# Antibody edits against an Actinomycetes EfeO-type cupredoxin-like domain-containing protein

Target sequence: MNQPALTRSPGRASALRRSRLGLGVLAVLLSATFAACGESPDTPSAQYPTTSSTQPAPIAATVLITDGQFDPRSIEIAVGGSVTWKNEDVNPHLIVSATPNVIQSPLIGKAGTYTRTFSSPGEYPYYCTLRNTLKGTVTVR

Starting Fv, with heavy chain (HC) and light chain (LC) each numbered sequentially: VH: QVQLVQSGAEVKKPGASVKVSCKASGYNFNNYLMHWVRQAPGQGLEWMGRILPLGGIIKYAPRLQDRVTMTRDTSTSTVYMELSSLRSEDTAVYYCASDLPYGIYWGQGTTVTVSS VL: DVVMTQSPLSLPVTLGQPASISCKSSQSLDDGFDPLGLNWFQQRPGQSPRRLIYQVSERSPGVPDRFSGSGSGTDFTLKISRVEAEDVGVYYCLQEGDDYSLFGQGTRLEIK

This is the structural model for those sequences.
């Protein structure tokens, strides 16, 4: 076994860079502020199927590729909307979706971007083929 | 169906070079890593390197980087591994392997024998 | 230098009994390696290797649920809940990294 630890790639050093929490959930909680206090994030009925049913999906969104993660890992956009991936890692990335031809980037080099417009509703899981533990999801509604 | 078909067995003398091919079919060749792994007789697996055909992005095992060269031909969906300055300890079965979303697929292996 | 060390190197097991194989890195994997990039491979006699487990604990398609993987940090384990005759072979861990990957030295599983 002659495979020394020559790699000092910083791409995912501190990968545990914080648990990427504290993102979209705040938007859901803000809608609860309308309830005039005392109520946690929930609306009175709580029968809503998902957090996205009370707010229109955006027409543009950005996903950062940083510290070996997609940030945010999950994202929603409106039908006809666009997602831009921006690579902030030193290593290149190539992203593909399980659904053929929905997400298939070119090689995204350091500081590079890739933008995709989504025309069909659905959930589109994707991952980096250079690092298959790097996964995300685009939900189009 | 995914297939990786490797070139045939080689017998070489010390100091020579060998070039093994691996032809891929059944998936989008450009988008997925192809690895090379070898196994000397009675020994464990040794990772040699990988190539992403799109863009020709290559990483080599540090122990071999001075002697191994990987290339690809996207028009034939073929990856090549060339090992130079062969020694008797390079006698091994050489495998290509493709890392796909729901499985890893291996070539049949190519035996390279380096004999003095 | 990072080394992936398996133990035991030889594992004789009675048919139907459990088996457990350890894979440990010689140092932290936080820099240059994917902490979820631990894989387990099986090589039956005379065959190409096949991947049993990826991403520490995910079974590859077609792998029986008697195989399971676990671990974190520097310590990883492959377990076989009930060994069958077809499980004879050599098992390898593989740690994926940004620049290179590392196999463990292998564990030979045999039926007593």
């Amino acid at each position: 076994m002659n495979q020394p630890a020559l790699t000092r790639s910083p791409g995912r050093a501190s990968a545990l860079r914080r648990s990427r929490l504290g993102l979209g959930v705040l938007a859901v909680l803000l809608s609860a502020t309308f309830a005039a206090c005392g109520e946690s994030p929930d609306t009175p009925s709580a029968q809503y199927p998902t957090t996205s049913s009370t707010q229109p999906a955006p027409i543009a969104a950005t996903v950062l590729i940083t510290d070996g993660q997609f940030d945010p890992r999950s994202i929603e956009i409106a039908v006809g909307g666009s997602v831009t991936w921006k690579n902030e890692d030193v290593n290149p990335h190539l992203i593909v979706s399980a659904t053929p031809n929905v997400i298939q980037s070119p090689l995204i080099g350091k500081a590079g971007t890739y933008t995709r417009t989504f025309s069909s509703p659905g959930e589109y899981p994707y991952y980096c083929t250079l690092r298959n533990t790097l996964k995300g999801t685009v939900t189009v509604r | 169906q995914v297939q990786l078909v490797q070139s045939g067995a080689e017998v070489k003398k010390p100091g020579a070079s060998v070039k093994v091919s691996c032809k891929a079919s059944g998936y989008n060749f450009n988008n997925y890593l192809m690895h090379w792994v070898r196994q000397a007789p009675g020994q464990g697996l040794e990772w040699m390197g990988r190539i992403l055909p799109l863009g020709g992005i290559i990483k080599y095992a540090p122990r071999l980087q001075d002697r191994v060269t990987m290339t690809r031909d996207t028009s034939t969906s073929t990856v090549y591994m060339e090992l130079s300055s062969l020694r008797s300890e390079d006698t091994a079965v050489y495998y290509c392997a493709s890392d796909l979303p729901y499985g890893i697929y291996w070539g049949q292996g190519t035996t390279v024998t380096v004999s003095s | 230098d990072v080394v992936m060390t398996q133990s035991p190197l030889s594992l004789p097991v009675t048919l139907g009994q459990p088996a457990s194989i350890s894979c440990k890195s010689s140092q932290s994997l936080d820099d240059g390696f994917d902490p979820l990039g631990l894989n387990w491979f099986q090589q039956r006699p005379g065959q190409s290797p096949r991947r049993l487990i990826y991403q520490v604990s995910e079974r590859s398609p077609g792998v029986p649920d008697r195989f399971s993987g676990s671990g974190s940090g520097t310590d990883f384990t492959l377990k076989i809940s009930r060994v069958e005759a077809e499980d004879v072979g050599v098992y390898y861990c593989l740690q994926e990294g940004d620049d290179y990957s590392l196999f463990g030295q292998g564990t030979r599983l045999e039926i007593k």

Every structure and outcome here is a computed prediction, with no lab measurement behind it.

## HC Asn31Asp

The predicted binding call for HC Asn31Asp is a loss. In CDR-H1, Asn31 rests against target Leu94 and makes a backbone hydrogen bond to target Thr129. Asp keeps both and adds a hydrogen bond to target Gln104 as the pose shifts. A negative charge beside a leucine may cost more than that bond returns. The starting design remains the current lead.

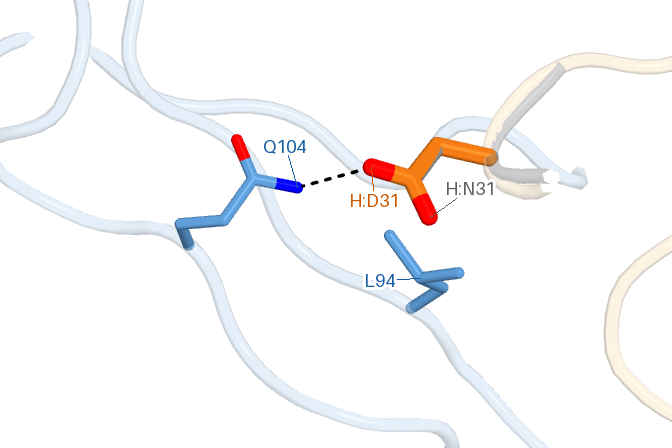
HC Asn31Asp near target Leu94 and Gln104, with the old binder overlaid on the new pose (old side chain gray, new orange, target blue). In every panel, a dashed line is a polar contact in that particular model; some don't hold up in repeat predictions, and the text doesn't count them.

## HC Leu54Ala

Once HC Leu54Ala is made, the modelled interaction is strengthened. This CDR-H2 leucine lies against target Leu94 and Pro106, whereas Ala only grazes target Leu94 and Leu107. Meanwhile, HC Tyr32 gains contact with target Val96, and HC Leu52 with target Leu94. Removing bulk plausibly lets these neighbours settle closer. This candidate becomes the current lead.

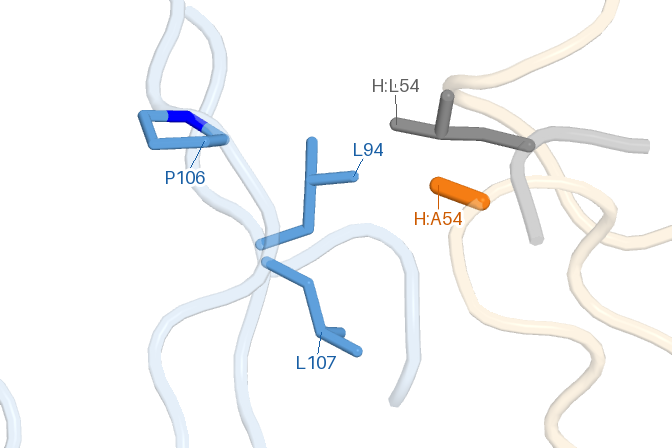
HC Leu54Ala with target Leu94, Pro106 and Leu107.

## HC Arg50Tyr

With HC Arg50Tyr, predicted binding worsens sharply. Both side chains at this CDR-H2 position merely brush target Leu130, yet the antibody adopts a different pose. That faint contact cannot explain the loss, though Arg may support the surrounding loops in a way that a rigid, neutral ring cannot. Arg50 stays.

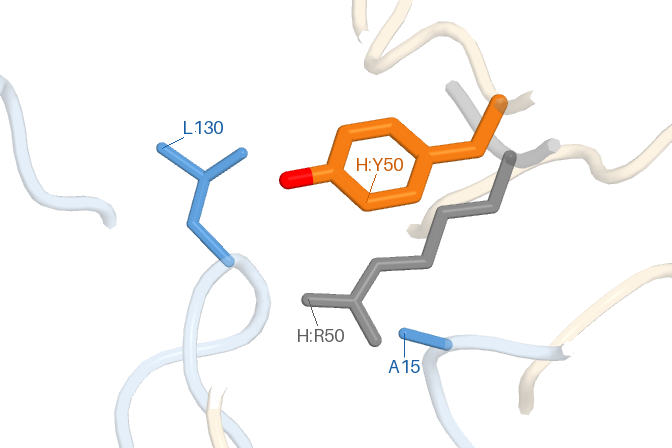
HC Arg50Tyr with target Ala15 and Leu130, the old binder overlaid on the new pose.

## HC Pro101Met

For HC Pro101Met, the computed call is a gain. Pro101 in CDR-H3 sits against target Tyr127, and Met keeps that contact while also reaching target Asn132. The pose shifts, and HC Leu100 gains a backbone hydrogen bond to target Tyr127. Met's longer reach and the backbone freed from proline's ring may both help. The edit joins the current lead.

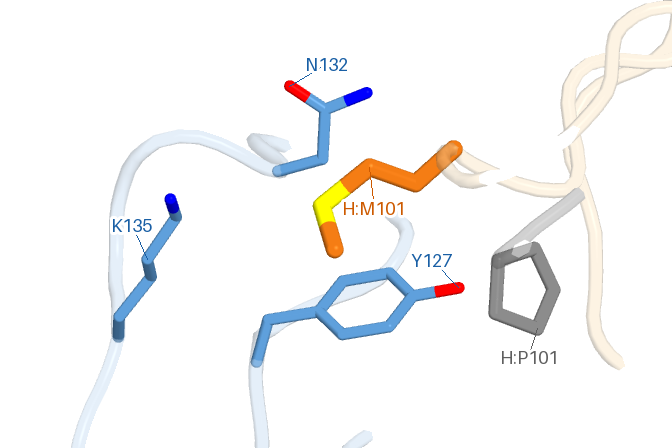
HC Pro101Met with target Tyr127, Asn132 and Lys135.

## HC Leu52Met

After HC Leu52Met, the predicted interaction is about as strong as in the current lead. This CDR-H2 leucine nestles against target Leu130, and Met touches both that residue and target Thr129 in a shifted pose. Either hydrophobic side chain seems adequate here, and Leu52 is kept.

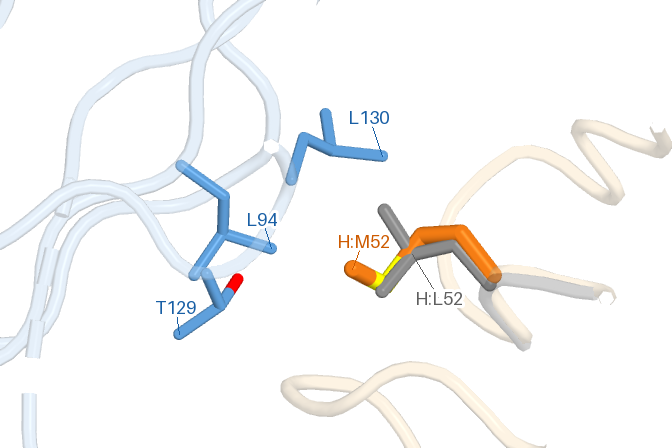
HC Leu52Met with target Leu94, Thr129 and Leu130, the old binder overlaid on the new pose.

## LC Gly32Asp

Modelled binding holds with LC Gly32Asp. Gly32 in CDR-L1 just skims target Arg8, while Asp lies against target Arg8 and Ser9 as the pose moves. An acid near an arginine looks attractive, but no salt bridge appears. The current lead is unchanged.

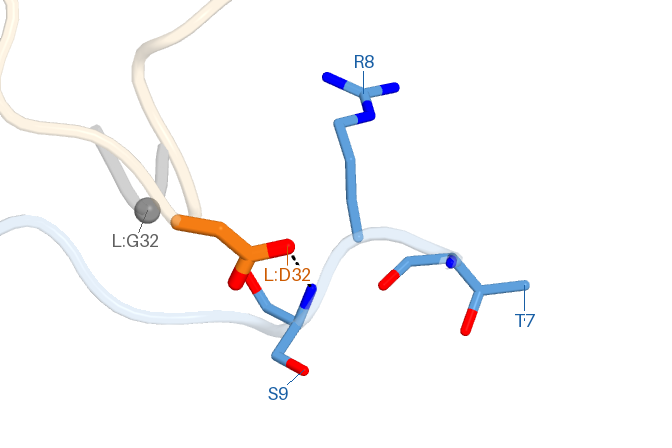
LC Gly32Asp with target Thr7, Arg8 and Ser9.

## LC Asp99Glu

The predicted call for LC Asp99Glu is no real change. Lengthening this CDR-L3 acid trades a glancing contact with target Arg8 for one with target Ser9. The pose shifts and LC Phe33 meets target Gln69, apparently to little effect. Asp99 is retained.

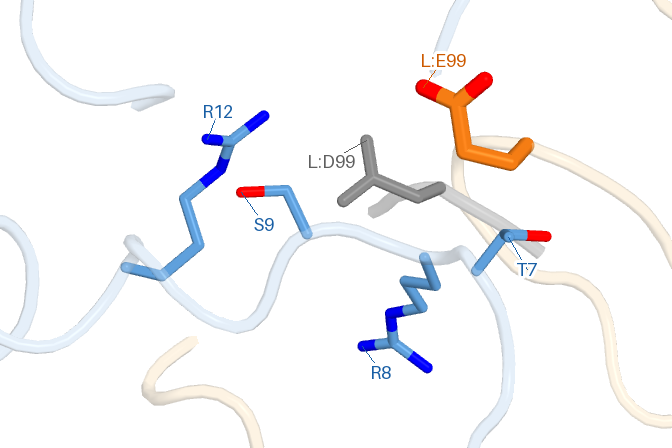
LC Asp99Glu with target Thr7, Arg8, Ser9 and Arg12.

## LC Leu36Tyr

Once LC Leu36Tyr is made, the computed interaction is essentially preserved. Leu36 in CDR-L1 fits against target Thr133, which the larger Tyr hardly reaches in the shifted pose. This suggests that close packing here is not critical. The current lead keeps Leu36.

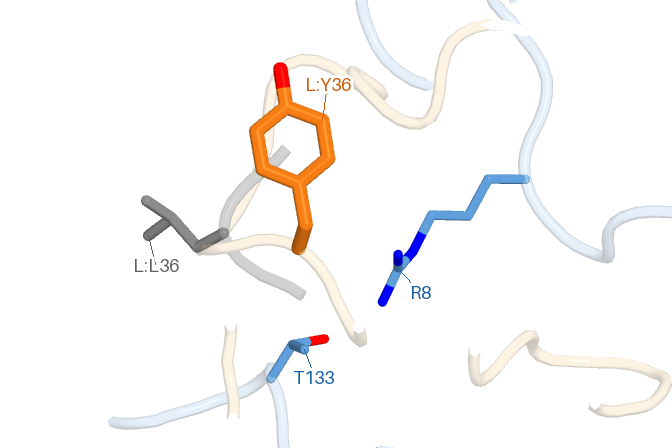
LC Leu36Tyr with target Arg8 and Thr133.

## HC Lys59Arg

With HC Lys59Arg, predicted binding stays level. The pose shifts, but neither side chain at this CDR-H2 position makes lasting contact with the target. The swap conserves the positive charge and finds no new partner, so Lys59 remains.

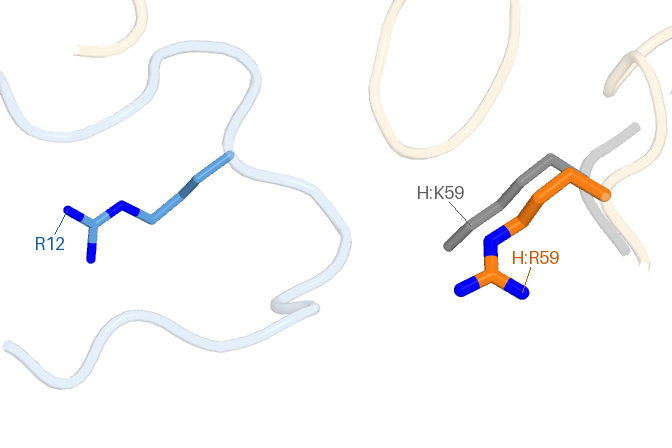
HC Lys59Arg with target Arg12.

## LC Gly32Leu

The modelled verdict on LC Gly32Leu is little change. Gly's faint contact with target Arg8 disappears as the pose shifts, and Leu finds no consistent partner. With no surface to bury against, a hydrophobic side chain presumably has little to offer. The edit is not carried forward.

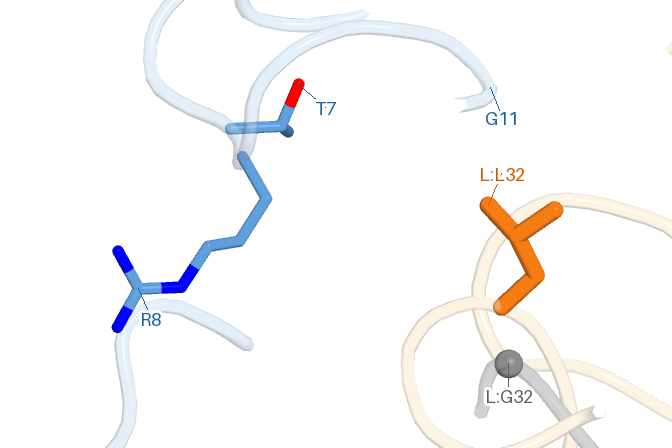
LC Gly32Leu with target Thr7, Arg8 and Gly11.

## HC Ile104Phe

After HC Ile104Phe, the predicted interaction is stronger. Neither Ile nor Phe at this CDR-H3 position stays in touch with the target, so direct contacts do not explain the gain. The pose does shift, and the aromatic ring may help position the loop from within the antibody. This candidate becomes the current lead.

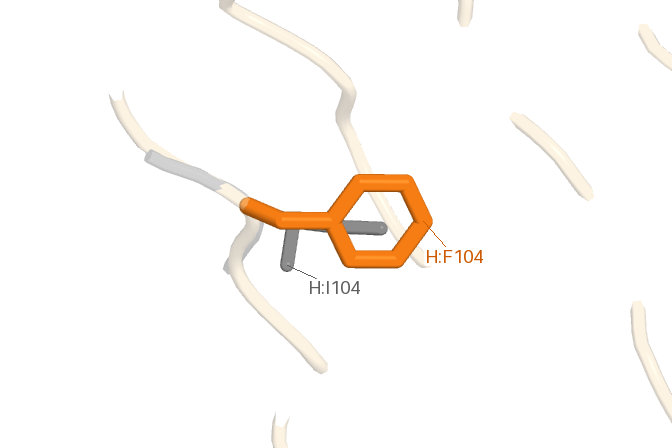
HC Ile104Phe, with the old binder overlaid on the new pose and no target residue close enough to draw.

## LC Gly32Phe

Computed binding holds steady with LC Gly32Phe. In the current lead, Gly32 has no persistent target contact, and the large Phe ring makes none either. The shifted pose brings HC Ile57 against target Pro92, without evident benefit. Gly32 stays.

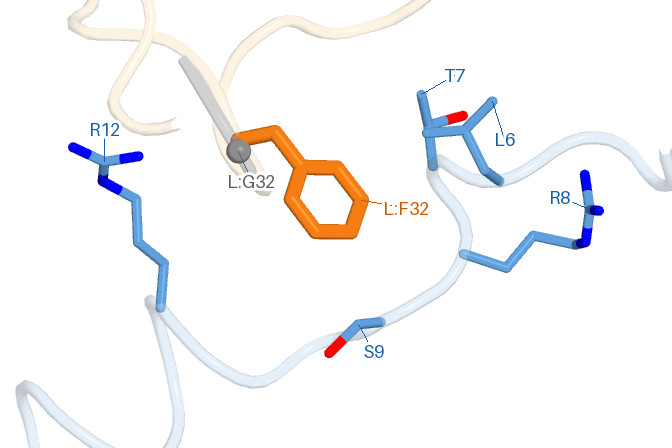
LC Gly32Phe with target Leu6, Thr7, Arg8, Ser9 and Arg12, the old binder overlaid on the new pose.

## LC Gly32Asp with HC Phe104 in place

The predicted call for LC Gly32Asp on this background is again no change. The pose shifts, and this time neither Gly nor Asp keeps contact with the target. Small, acidic, aliphatic and aromatic residues all fare alike here, suggesting a peripheral position. The current lead stands.

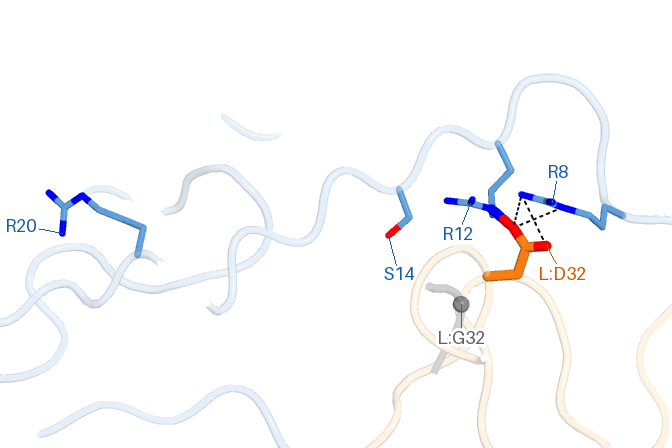
LC Gly32Asp with target Arg8, Arg12, Ser14 and Arg20.

## HC Asn31Gly

Once HC Asn31Gly is made, the modelled interaction is about the same. Gly loses the contact with target Leu94 but keeps the backbone hydrogen bond to target Thr129, which needs no side chain. In the shifted pose, HC Asn28 meets target Gln104, HC Ile57 meets target Pro92, and HC Met101 meets target Lys135. These contacts may offset the loss. Asn31 is kept.

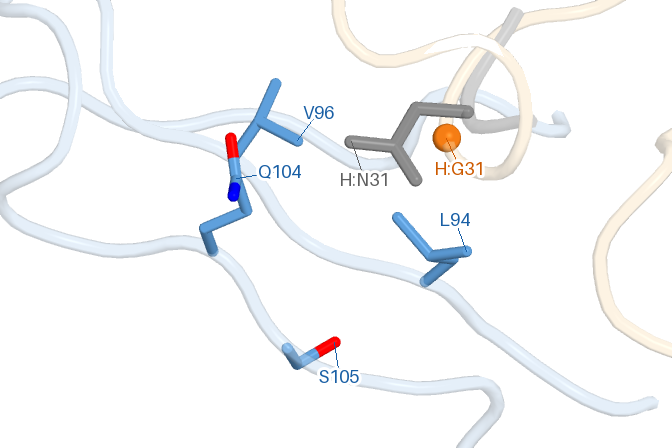
HC Asn31Gly with target Leu94, Val96, Gln104 and Ser105.

## HC Asn31Pro

With HC Asn31Pro, predicted binding holds. Despite a shift in pose, Pro preserves both the contact with target Leu94 and the backbone hydrogen bond to target Thr129. Neutral Asn, Gly and Pro fare similarly, which points to charge as Asp's problem, although Asp was tried on an earlier background. The current lead is unchanged.

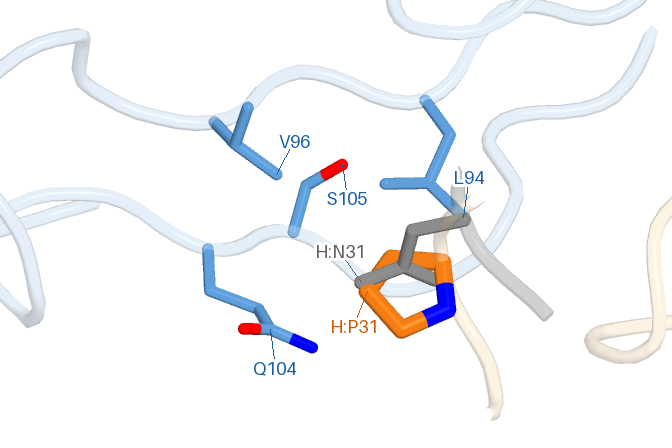
HC Asn31Pro with target Leu94, Val96, Gln104 and Ser105.

## The resulting design

The best design carries HC Leu54Ala + Pro101Met + Ile104Phe and the original LC. It is predicted to bind far better than the start, with a confidently modelled interface.

Its sequence is: VH: QVQLVQSGAEVKKPGASVKVSCKASGYNFNNYLMHWVRQAPGQGLEWMGRILPAGGIIKYAPRLQDRVTMTRDTSTSTVYMELSSLRSEDTAVYYCASDLMYGFYWGQGTTVTVSS VL: DVVMTQSPLSLPVTLGQPASISCKSSQSLDDGFDPLGLNWFQQRPGQSPRRLIYQVSERSPGVPDRFSGSGSGTDFTLKISRVEAEDVGVYYCLQEGDDYSLFGQGTRLEIK

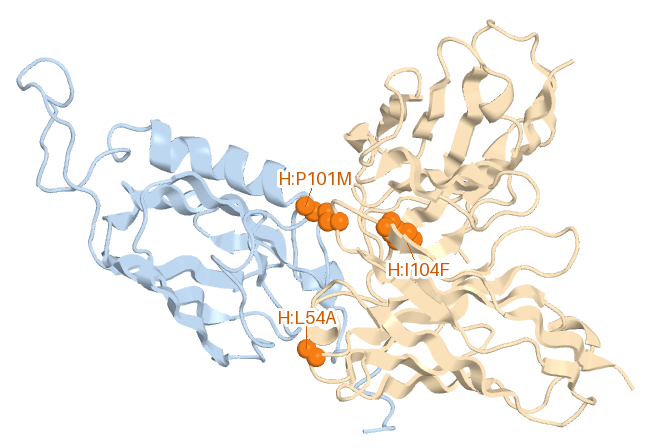
The whole final complex, with the target pale blue, the binder pale orange and the changed side chains as orange spheres.

## What this target wants from a binder

The predictions favor hydrophobic and aromatic HC side chains over the target's loops and adjoining strands. HC Leu33 and Leu52 cover target Leu130, with Leu52 also on target Leu94. HC Ile57 meets target Leu107, HC Tyr32 meets target Val96 and Thr129, and HC Tyr102 meets target Ala98. Small Ala is preferred to Leu at HC 54, and flexible Met to Pro at HC 101, against target Tyr127 and Asn132. Phe is favored at HC 104, probably indirectly.

Polar partners complete the modelled interface, though most were not varied. The backbones of HC Asn31 and Leu100 hydrogen-bond to target Thr129 and Tyr127, respectively. HC Asp99 and LC Gln55 both bond to target Asn132, and Gln55 also to target Lys135. LC Asp34 forms a salt bridge with target Arg131 and a hydrogen bond with target Thr133, while LC Asp98 bonds to target Ser14.

The predictions argue most strongly against replacing HC Arg50 with Tyr, and also against Asp at HC 31. They show no reward for the edits at LC 32 and 99, near the target's N-terminal stretch, so an extra contact alone is a poor reason to keep an edit.